# Substitutions in an antibody Fv against an Aquisalinus monooxygenase

The target is the antibiotic biosynthesis monooxygenase from Aquisalinus.

Target sequence: MSFAVLYQWKVDPDRIADFRLAWRELTKGFIEECGGMGSRLHHTKDGWWAAYARWPDEESRDKARLSEAYVDASTVMKEVVLERRPEITMIITDDLLTQTHHGVE

Starting Fv, numbered sequentially along each chain: VH: QVQLQQPGAELVKPGASVKLSCKASGYTFTDYYLNWVKQRPGQGLEWIGNIYPGTGDTNYNEKFKRKATLTVDTSSSTAYMQLSSLTSDDSAVYYCVRLLDSKTGISYWGQGTLVTVSA VL: DIVMTQAAPSVSVTPGESVSISCRSSKSLLDINGNSRVYWFLQRPGQSPQLLIYRVSKRASGVPDRFSGSGSGTAFTLRISRVEAEDVGVYYCLQNTFDTATFGAGTKLELK

Predicted starting complex, target first:
Amino acid sequence: MSFAVLYQWKVDPDRIADFRLAWRELTKGFIEECGGMGSRLHHTKDGWWAAYARWPDEESRDKARLSEAYVDASTVMKEVVLERRPEITMIITDDLLTQTHHGVE
Amino acid sequence: QVQLQQPGAELVKPGASVKLSCKASGYTFTDYYLNWVKQRPGQGLEWIGNIYPGTGDTNYNEKFKRKATLTVDTSSSTAYMQLSSLTSDDSAVYYCVRLLDSKTGISYWGQGTLVTVSA
Amino acid sequence: DIVMTQAAPSVSVTPGESVSISCRSSKSLLDINGNSRVYWFLQRPGQSPQLLIYRVSKRASGVPDRFSGSGSGTAFTLRISRVEAEDVGVYYCLQNTFDTATFGAGTKLELK
Repeated sequence: MSFAVLYQWKVDPDRIADFRLAWRELTKGFIEECGGMGSRLHHTKDGWWAAYARWPDEESRDKARLSEAYVDASTVMKEVVLERRPEITMIITDDLLTQTHHGVE
Repeated sequence: QVQLQQPGAELVKPGASVKLSCKASGYTFTDYYLNWVKQRPGQGLEWIGNIYPGTGDTNYNEKFKRKATLTVDTSSSTAYMQLSSLTSDDSAVYYCVRLLDSKTGISYWGQGTLVTVSA
Repeated sequence: DIVMTQAAPSVSVTPGESVSISCRSSKSLLDINGNSRVYWFLQRPGQSPQLLIYRVSKRASGVPDRFSGSGSGTAFTLRISRVEAEDVGVYYCLQNTFDTATFGAGTKLELK
């Protein structure tokens, strides 16, 4: 069973580039080192930033918080995040997402 | 080096619209909010709104929501502000601004466009 | 919108002396980290605004240490020690903590 998490942040408008860089590095580290199954980052119409992240299970996600990737990136994330919404944890019941090929565009 | 280039002046008639441009260079245009600021002669600064060129997200001061429309052309790294239904109260200098480079502590201001509304 | 109030429209100071300029917000500007995003700008006659202070107390690039900022929550102060002729102009506070930004009305600094 696949596990997913929705994260939501309000970000310092002067530091969006730093936030996006830190988020990318963190996500790469989770994929490479922690069993992360990918994530998408979104800018919402109400001015928040949201990430949908997939994991094999909740235990894998919880262990990722002990990783070197998390420690390094979370310092920058703390500096630039103004507010957080409570994360939403989910079990994927149906998956009809198509793959995105970044090099085509 | 970061630059925000604006035309020097626009002369427009009451009731018309004008579209002011701001061409950005020297940084990744899509990564930073761009702000617009109004200053009437002898008066203070007023924040109009901002736009994030990476997504087109906009925020407006309530006073200007029905006056100003912010857009971007990412292919030319150019931001635009359209001012509608012009009156003499719209005669002012309009700046485009990247408020802060937090790494260097620099604020980047365009030279401003003087809009004159005259019959 | 958050209102930023600079109660003094002008201040006069003798060269070499110190002056403080105040700015108050209508709402607390604290974020979840206990920080605020308050800026101070100087507009000299005939020039574009120049950043002096950001994040309440950090000096912008090239700004002398005789400029200092302080404050928290709703009350913020710019202090200028050893005022010089080049300091003449209008000082604006700006908040940029949430979705929108707001300038104060400005405080003009004049020499006696």

Every structure and every statement about binding here comes from computational prediction, not measurement.

## Trial 1: L:Arg37Lys

Lysine replaces L:Arg37 (L: and H: mark the binder's light and heavy chains; target residues have no prefix). This CDR-L1 arginine lies against Asp12 and Leu82 and forms a salt bridge with Asp12. The substitution is expected to hurt greatly, and the Fv can no longer be placed reliably on the target. Since lysine keeps the charge, arginine's reach or broad guanidinium group probably matters.

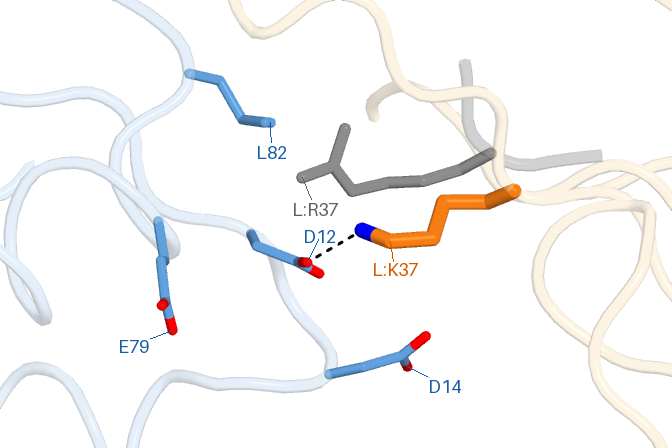
L:Arg37Lys, with the old side chain in gray, the new one in orange, and target residues Asp12, Asp14, Glu79 and Leu82 in blue. Dashes in these pictures mark polar contacts in a single prediction; the description keeps to bonds found in a majority of the models.

## Trial 2: L:Ile32Asp

In CDR-L1, L:Ile32 touches Leu82 and Glu83 and shares a backbone hydrogen bond with Leu82. With aspartate here, the Fv is expected to be a stronger binder, and it becomes the best design so far. The aspartate keeps those contacts and adds a hydrogen bond to the Arg84 backbone, which plausibly explains the gain.

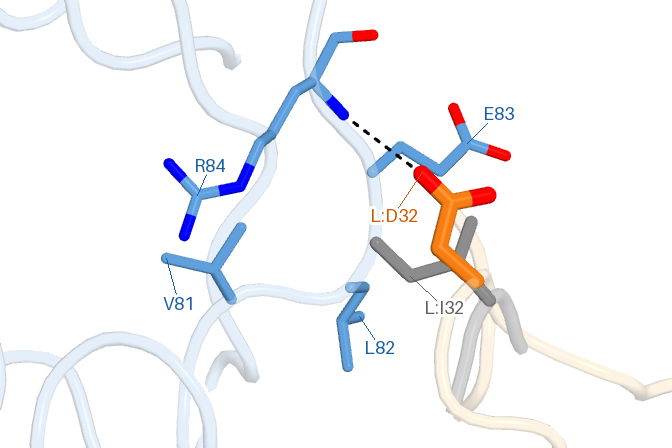
L:Ile32Asp with target residues Val81, Leu82, Glu83 and Arg84.

## Trial 3: L:Arg37Lys with L:Asp32 present

L:Arg37, which pairs with Asp12 and touches Leu82, again becomes lysine, now in the design carrying L:Asp32. The result is expected to be a much weaker binder. Once more no dependable binding arrangement emerges, suggesting that the nearby aspartate cannot compensate for losing arginine's shape.

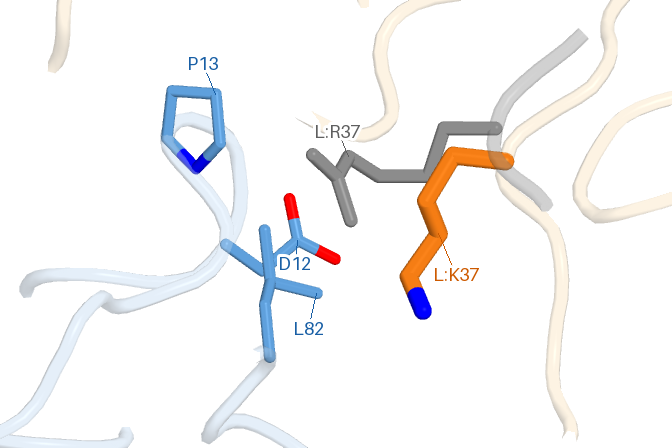
L:Arg37Lys with target residues Asp12, Pro13 and Leu82.

## Trial 4: H:Leu99Asn

Asparagine replaces H:Leu99, a CDR-H3 residue that only grazes Asp14. This is expected to hurt substantially. Although the asparagine forms hydrogen bonds with Asp14 and the Pro13 backbone, H:Asp31 loses contact with Ala17 and L:Asp32 loses its bond to Arg84. The leucine may support the loop's shape in a way that new polar contacts cannot replace.

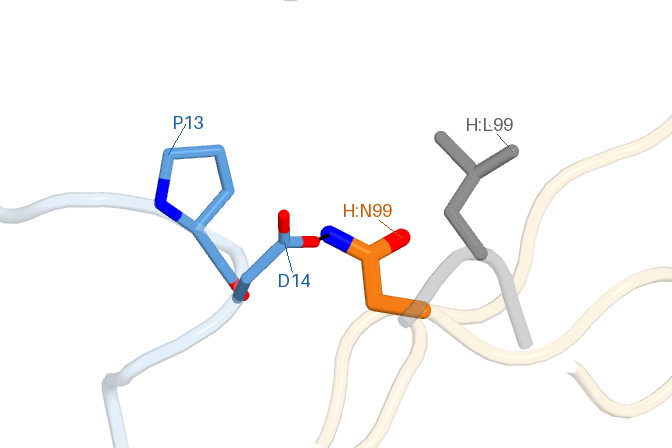
H:Leu99Asn beside target residues Pro13 and Asp14.

## Trial 5: L:Asp32Arg

L:Asp32, which touches Leu82 and Glu83 and hydrogen-bonds to the backbones of Leu82 and Arg84, is changed to arginine. A weaker binder is expected. The arginine retains only the packing against Leu82. A long, positive side chain seems to fit this stretch of backbone less well than a short hydrogen-bond acceptor, and the aspartate stays.

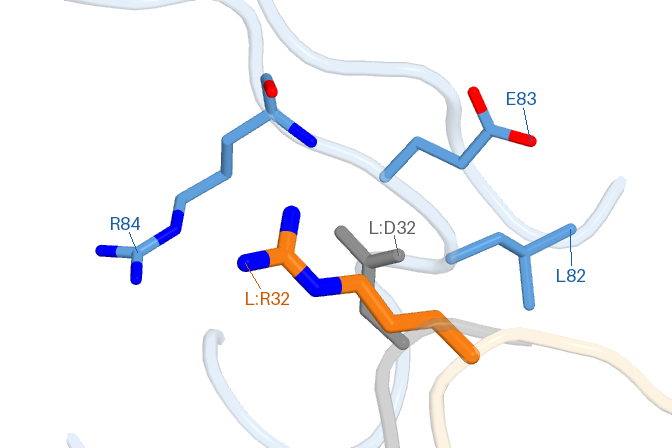
L:Asp32Arg with target residues Leu82, Glu83 and Arg84.

## Trial 6: H:Leu100Val

H:Leu100 in CDR-H3 rests against Asp14. Shortening it to valine is expected to hurt a great deal. Valine still touches Asp14, so the contacts do not explain the loss. Its branching close to the backbone may suit the loop poorly.

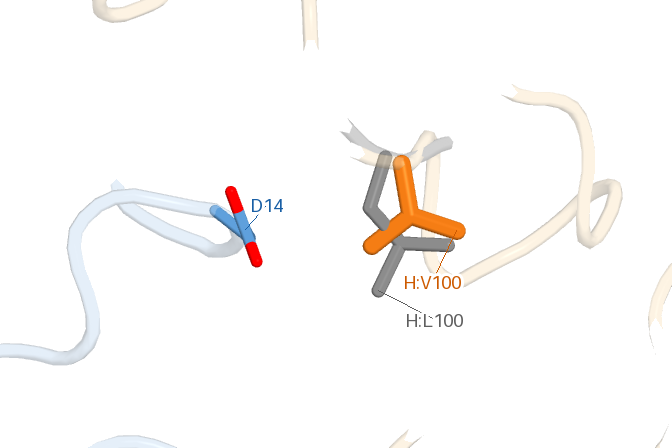
H:Leu100Val beside target residue Asp14.

## Trial 7: L:Asp31Glu

Glutamate replaces L:Asp31, which sits against Leu82 from CDR-L1. The variant is expected to be a weaker binder than the best design so far. The glutamate makes only marginal contact with Leu82, and neighboring L:Asp32 also loses its packing there. With the charge unchanged, the extra methylene probably disturbs the loop's fit.

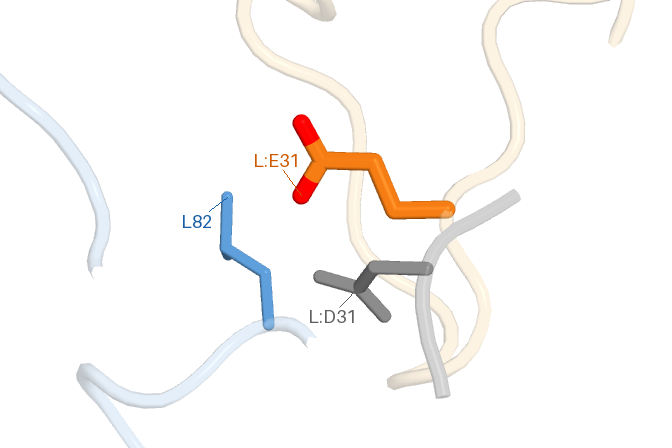
L:Asp31Glu beside target residue Leu82.

## Trial 8: H:Asp57Val

In CDR-H2, H:Asp57 lies against His43. Exchanging it for valine is expected to help, and the substitution joins L:Ile32Asp in the best design so far. Valine keeps the His43 contact, although H:Asp31 no longer touches Ala17 and L:Asn33 loses its hydrogen bond to the Val81 backbone. A nonpolar group may cover the histidine ring more favorably than a carboxylate, which is costly to remove from water.

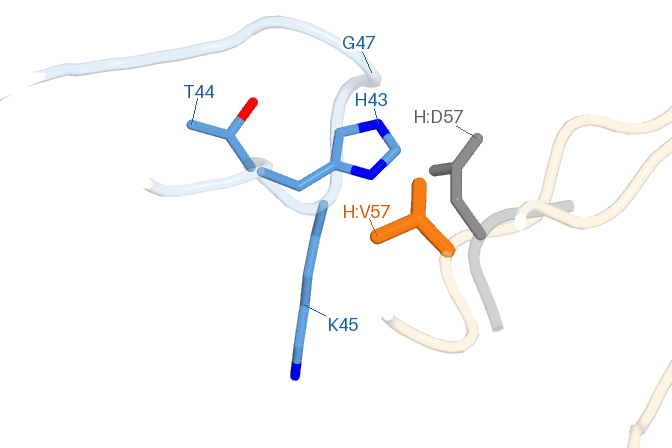
H:Asp57Val with target residues His43, Thr44, Lys45 and Gly47.

## Trial 9: L:Tyr39His

L:Tyr39 of CDR-L1, which hydrogen-bonds to Asp14, becomes histidine. Predicted binding is about the same, and tyrosine is retained. The shorter histidine scarcely reaches Asp14, suggesting that this hydrogen bond contributes little overall.

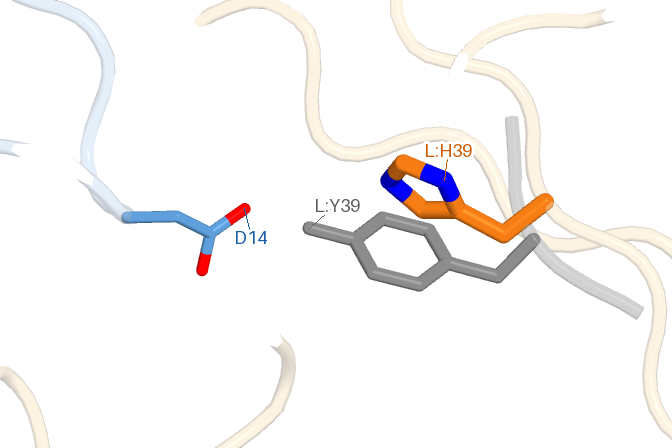
L:Tyr39His beside target residue Asp14.

## Trial 10: H:Tyr52Asn

H:Tyr52 in CDR-H2 nestles against Ile16, His43 and Trp49 and hydrogen-bonds to Arg20. With asparagine in its place, the Fv is expected to be a far weaker binder. The modelled complex is too uncertain to assign new contacts. A small amide probably can neither cover this largely hydrophobic and aromatic patch nor reach Arg20.

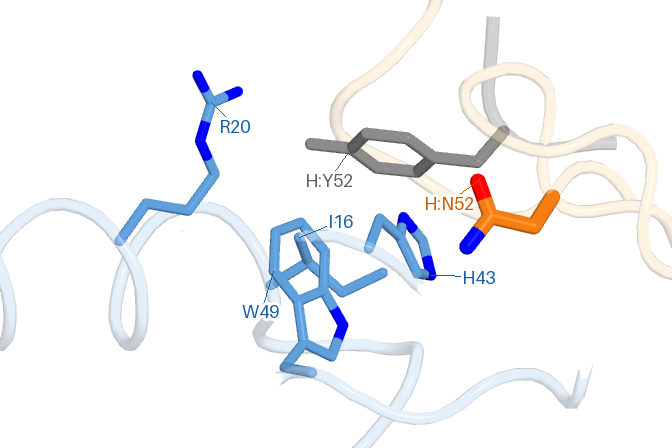
H:Tyr52Asn with target residues Ile16, Arg20, His43 and Trp49.

## Trial 11: H:Val57Ala

H:Val57, in contact with His43, is trimmed to alanine. The substitution is expected to hurt, so valine stays. Alanine only brushes the histidine. This suggests that valine's advantage involves enough nonpolar bulk to meet the ring, beyond simply removing a charge.

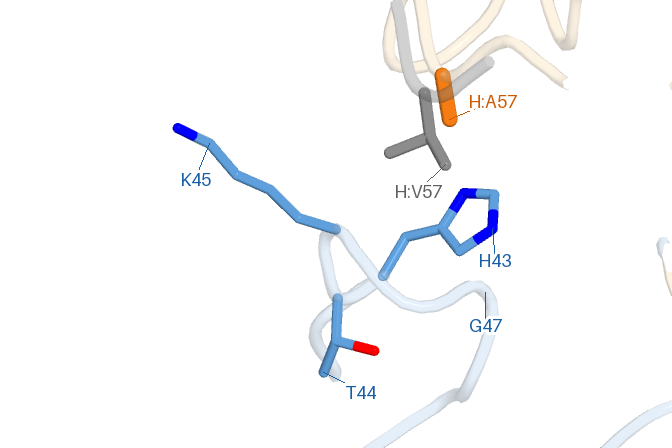
H:Val57Ala with target residues His43, Thr44, Lys45 and Gly47.

## Trial 12: H:Thr55Ile

Isoleucine replaces H:Thr55, a CDR-H2 residue that both touches His43 and hydrogen-bonds to it. A much weaker binder is expected, and its position on the target is uncertain. Loss of the hydroxyl, added bulk or both could be responsible, and this trial cannot separate them.

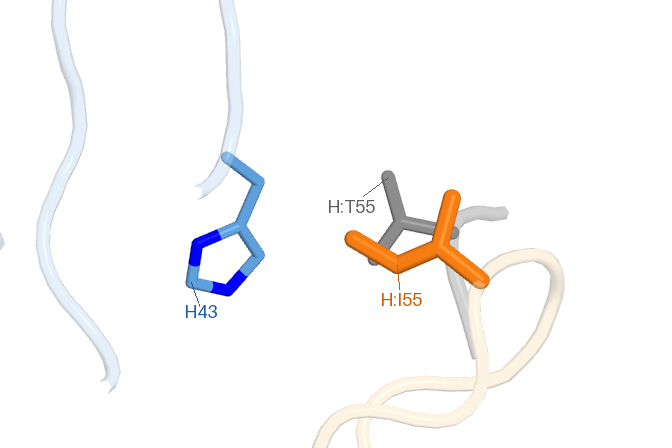
H:Thr55Ile beside target residue His43.

## Trial 13: L:Tyr39Arg

L:Tyr39, a hydrogen-bond partner of Asp14, now becomes arginine. This is expected to make little difference and is not carried forward. The arginine forms a salt bridge with Asp14, while L:Arg55 in CDR-L2 loses its own with Asp12. The gain and loss may roughly cancel.

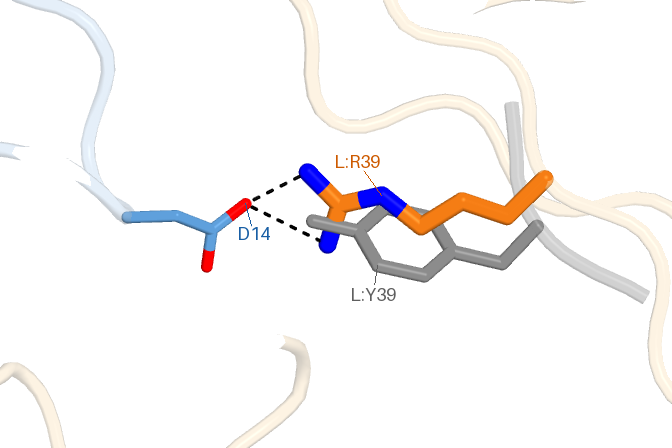
L:Tyr39Arg beside target residue Asp14.

## Trial 14: L:Phe98Asp

Aspartate replaces L:Phe98, which makes only glancing contact with Glu83 from CDR-L3. Expected binding is essentially unchanged, and phenylalanine stays. The aspartate just reaches Lys10, H:Asp31 regains contact with Ala17, and L:Arg37 loses its salt bridge with Asp12. The substituted position appears peripheral, and the result hints that L:Arg37 matters for more than that salt bridge.

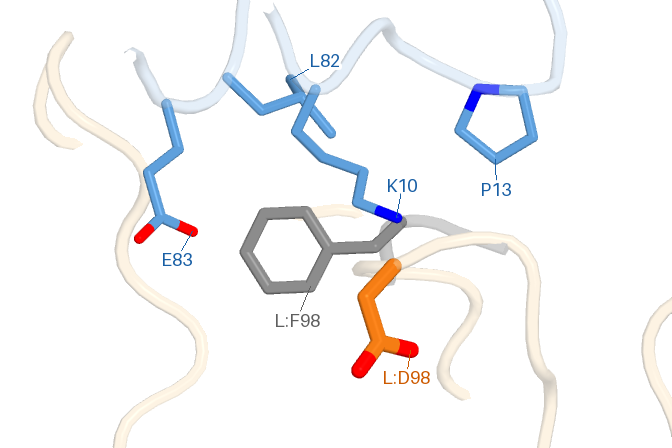
L:Phe98Asp with target residues Lys10, Pro13, Leu82 and Glu83.

## Trial 15: H:Thr55Val

H:Thr55, with its packing and hydrogen bond to His43, is changed to the similarly sized valine. This is expected to hurt severely. Valine preserves the packing but cannot make the hydrogen bond, while L:Asn33 regains its bond to the Val81 backbone. Because both valine and isoleucine fare badly, the missing hydroxyl is a likelier cause than size.

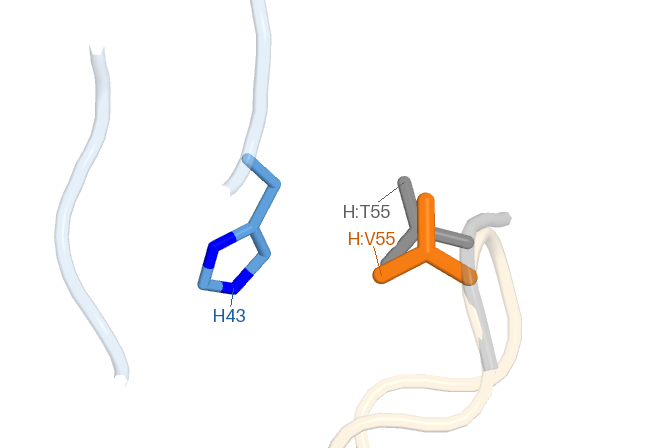
H:Thr55Val beside target residue His43.

## Trial 16: L:Asp99Ser

In CDR-L3, L:Asp99 forms a salt bridge with Lys10. Serine here is expected neither to help nor to hurt appreciably, so the aspartate remains. Serine hydrogen-bonds to the same lysine, suggesting that a neutral polar partner is sufficient.

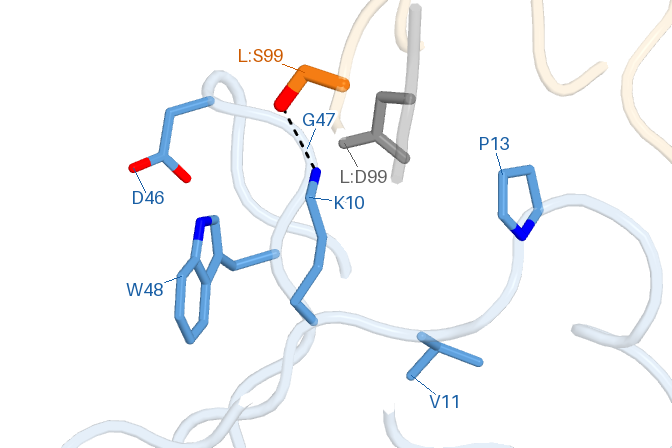
L:Asp99Ser with target residues including Lys10, Pro13, Asp46 and Trp48.

## Final design

Best design overall: VH: QVQLQQPGAELVKPGASVKLSCKASGYTFTDYYLNWVKQRPGQGLEWIGNIYPGTGVTNYNEKFKRKATLTVDTSSSTAYMQLSSLTSDDSAVYYCVRLLDSKTGISYWGQGTLVTVSA VL: DIVMTQAAPSVSVTPGESVSISCRSSKSLLDDNGNSRVYWFLQRPGQSPQLLIYRVSKRASGVPDRFSGSGSGTAFTLRISRVEAEDVGVYYCLQNTFDTATFGAGTKLELK

This Fv carries L:Ile32Asp and H:Asp57Val and is expected to be a much stronger binder than the starting design. Its interface is predicted with moderate confidence. L:Asp32 keeps its packing and backbone hydrogen bond with Leu82, but its bond to Arg84 is absent from the final model, so that explanation for its benefit remains tentative.

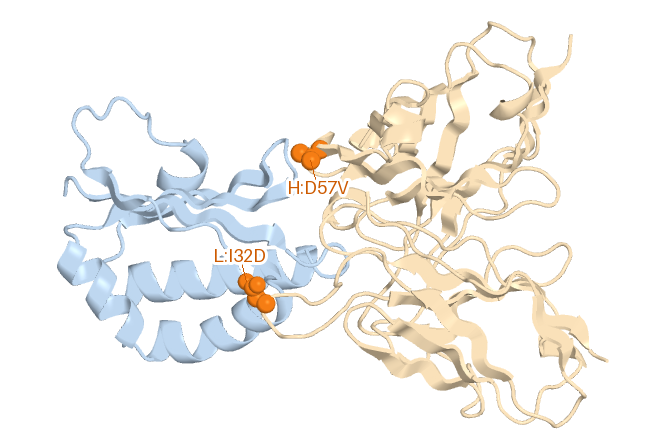
The final complex, with the target in pale blue, the binder in pale orange, and the side chains introduced by L:Ile32Asp and H:Asp57Val as orange spheres.

## What this target wants from a binder

Around His43, the predictions favor a specific mix of side chains in CDR-H2. H:Tyr52 supplies a large aromatic ring against Ile16, His43 and Trp49, H:Thr55 a small hydroxyl-bearing partner for the histidine, and H:Val57 a nonpolar group large enough to reach it. Valine is expected to help in place of H:Asp57 but hurt in place of H:Thr55, so added hydrophobicity must be judged position by position.

Along Leu82 to Arg84, the predictions favor short aspartates, L:Asp31 and L:Asp32, with the loop close enough for a backbone hydrogen bond. Near Asp12 and Asp14, they favor keeping L:Arg37 and the CDR-H3 leucines H:Leu99 and H:Leu100. L:Tyr39, L:Phe98 and L:Asp99 tolerate the replacements tried, without a predicted gain.

The predictions argue against removing the H:Tyr52 ring or the H:Thr55 hydroxyl, shrinking H:Val57, putting longer residues at the CDR-L1 aspartates, or trading H:Leu99 for asparagine's hydrogen bonds. Even the seemingly conservative L:Arg37Lys and H:Leu100Val are expected to hurt greatly, so preserving charge or hydrophobicity alone appears insufficient at those positions.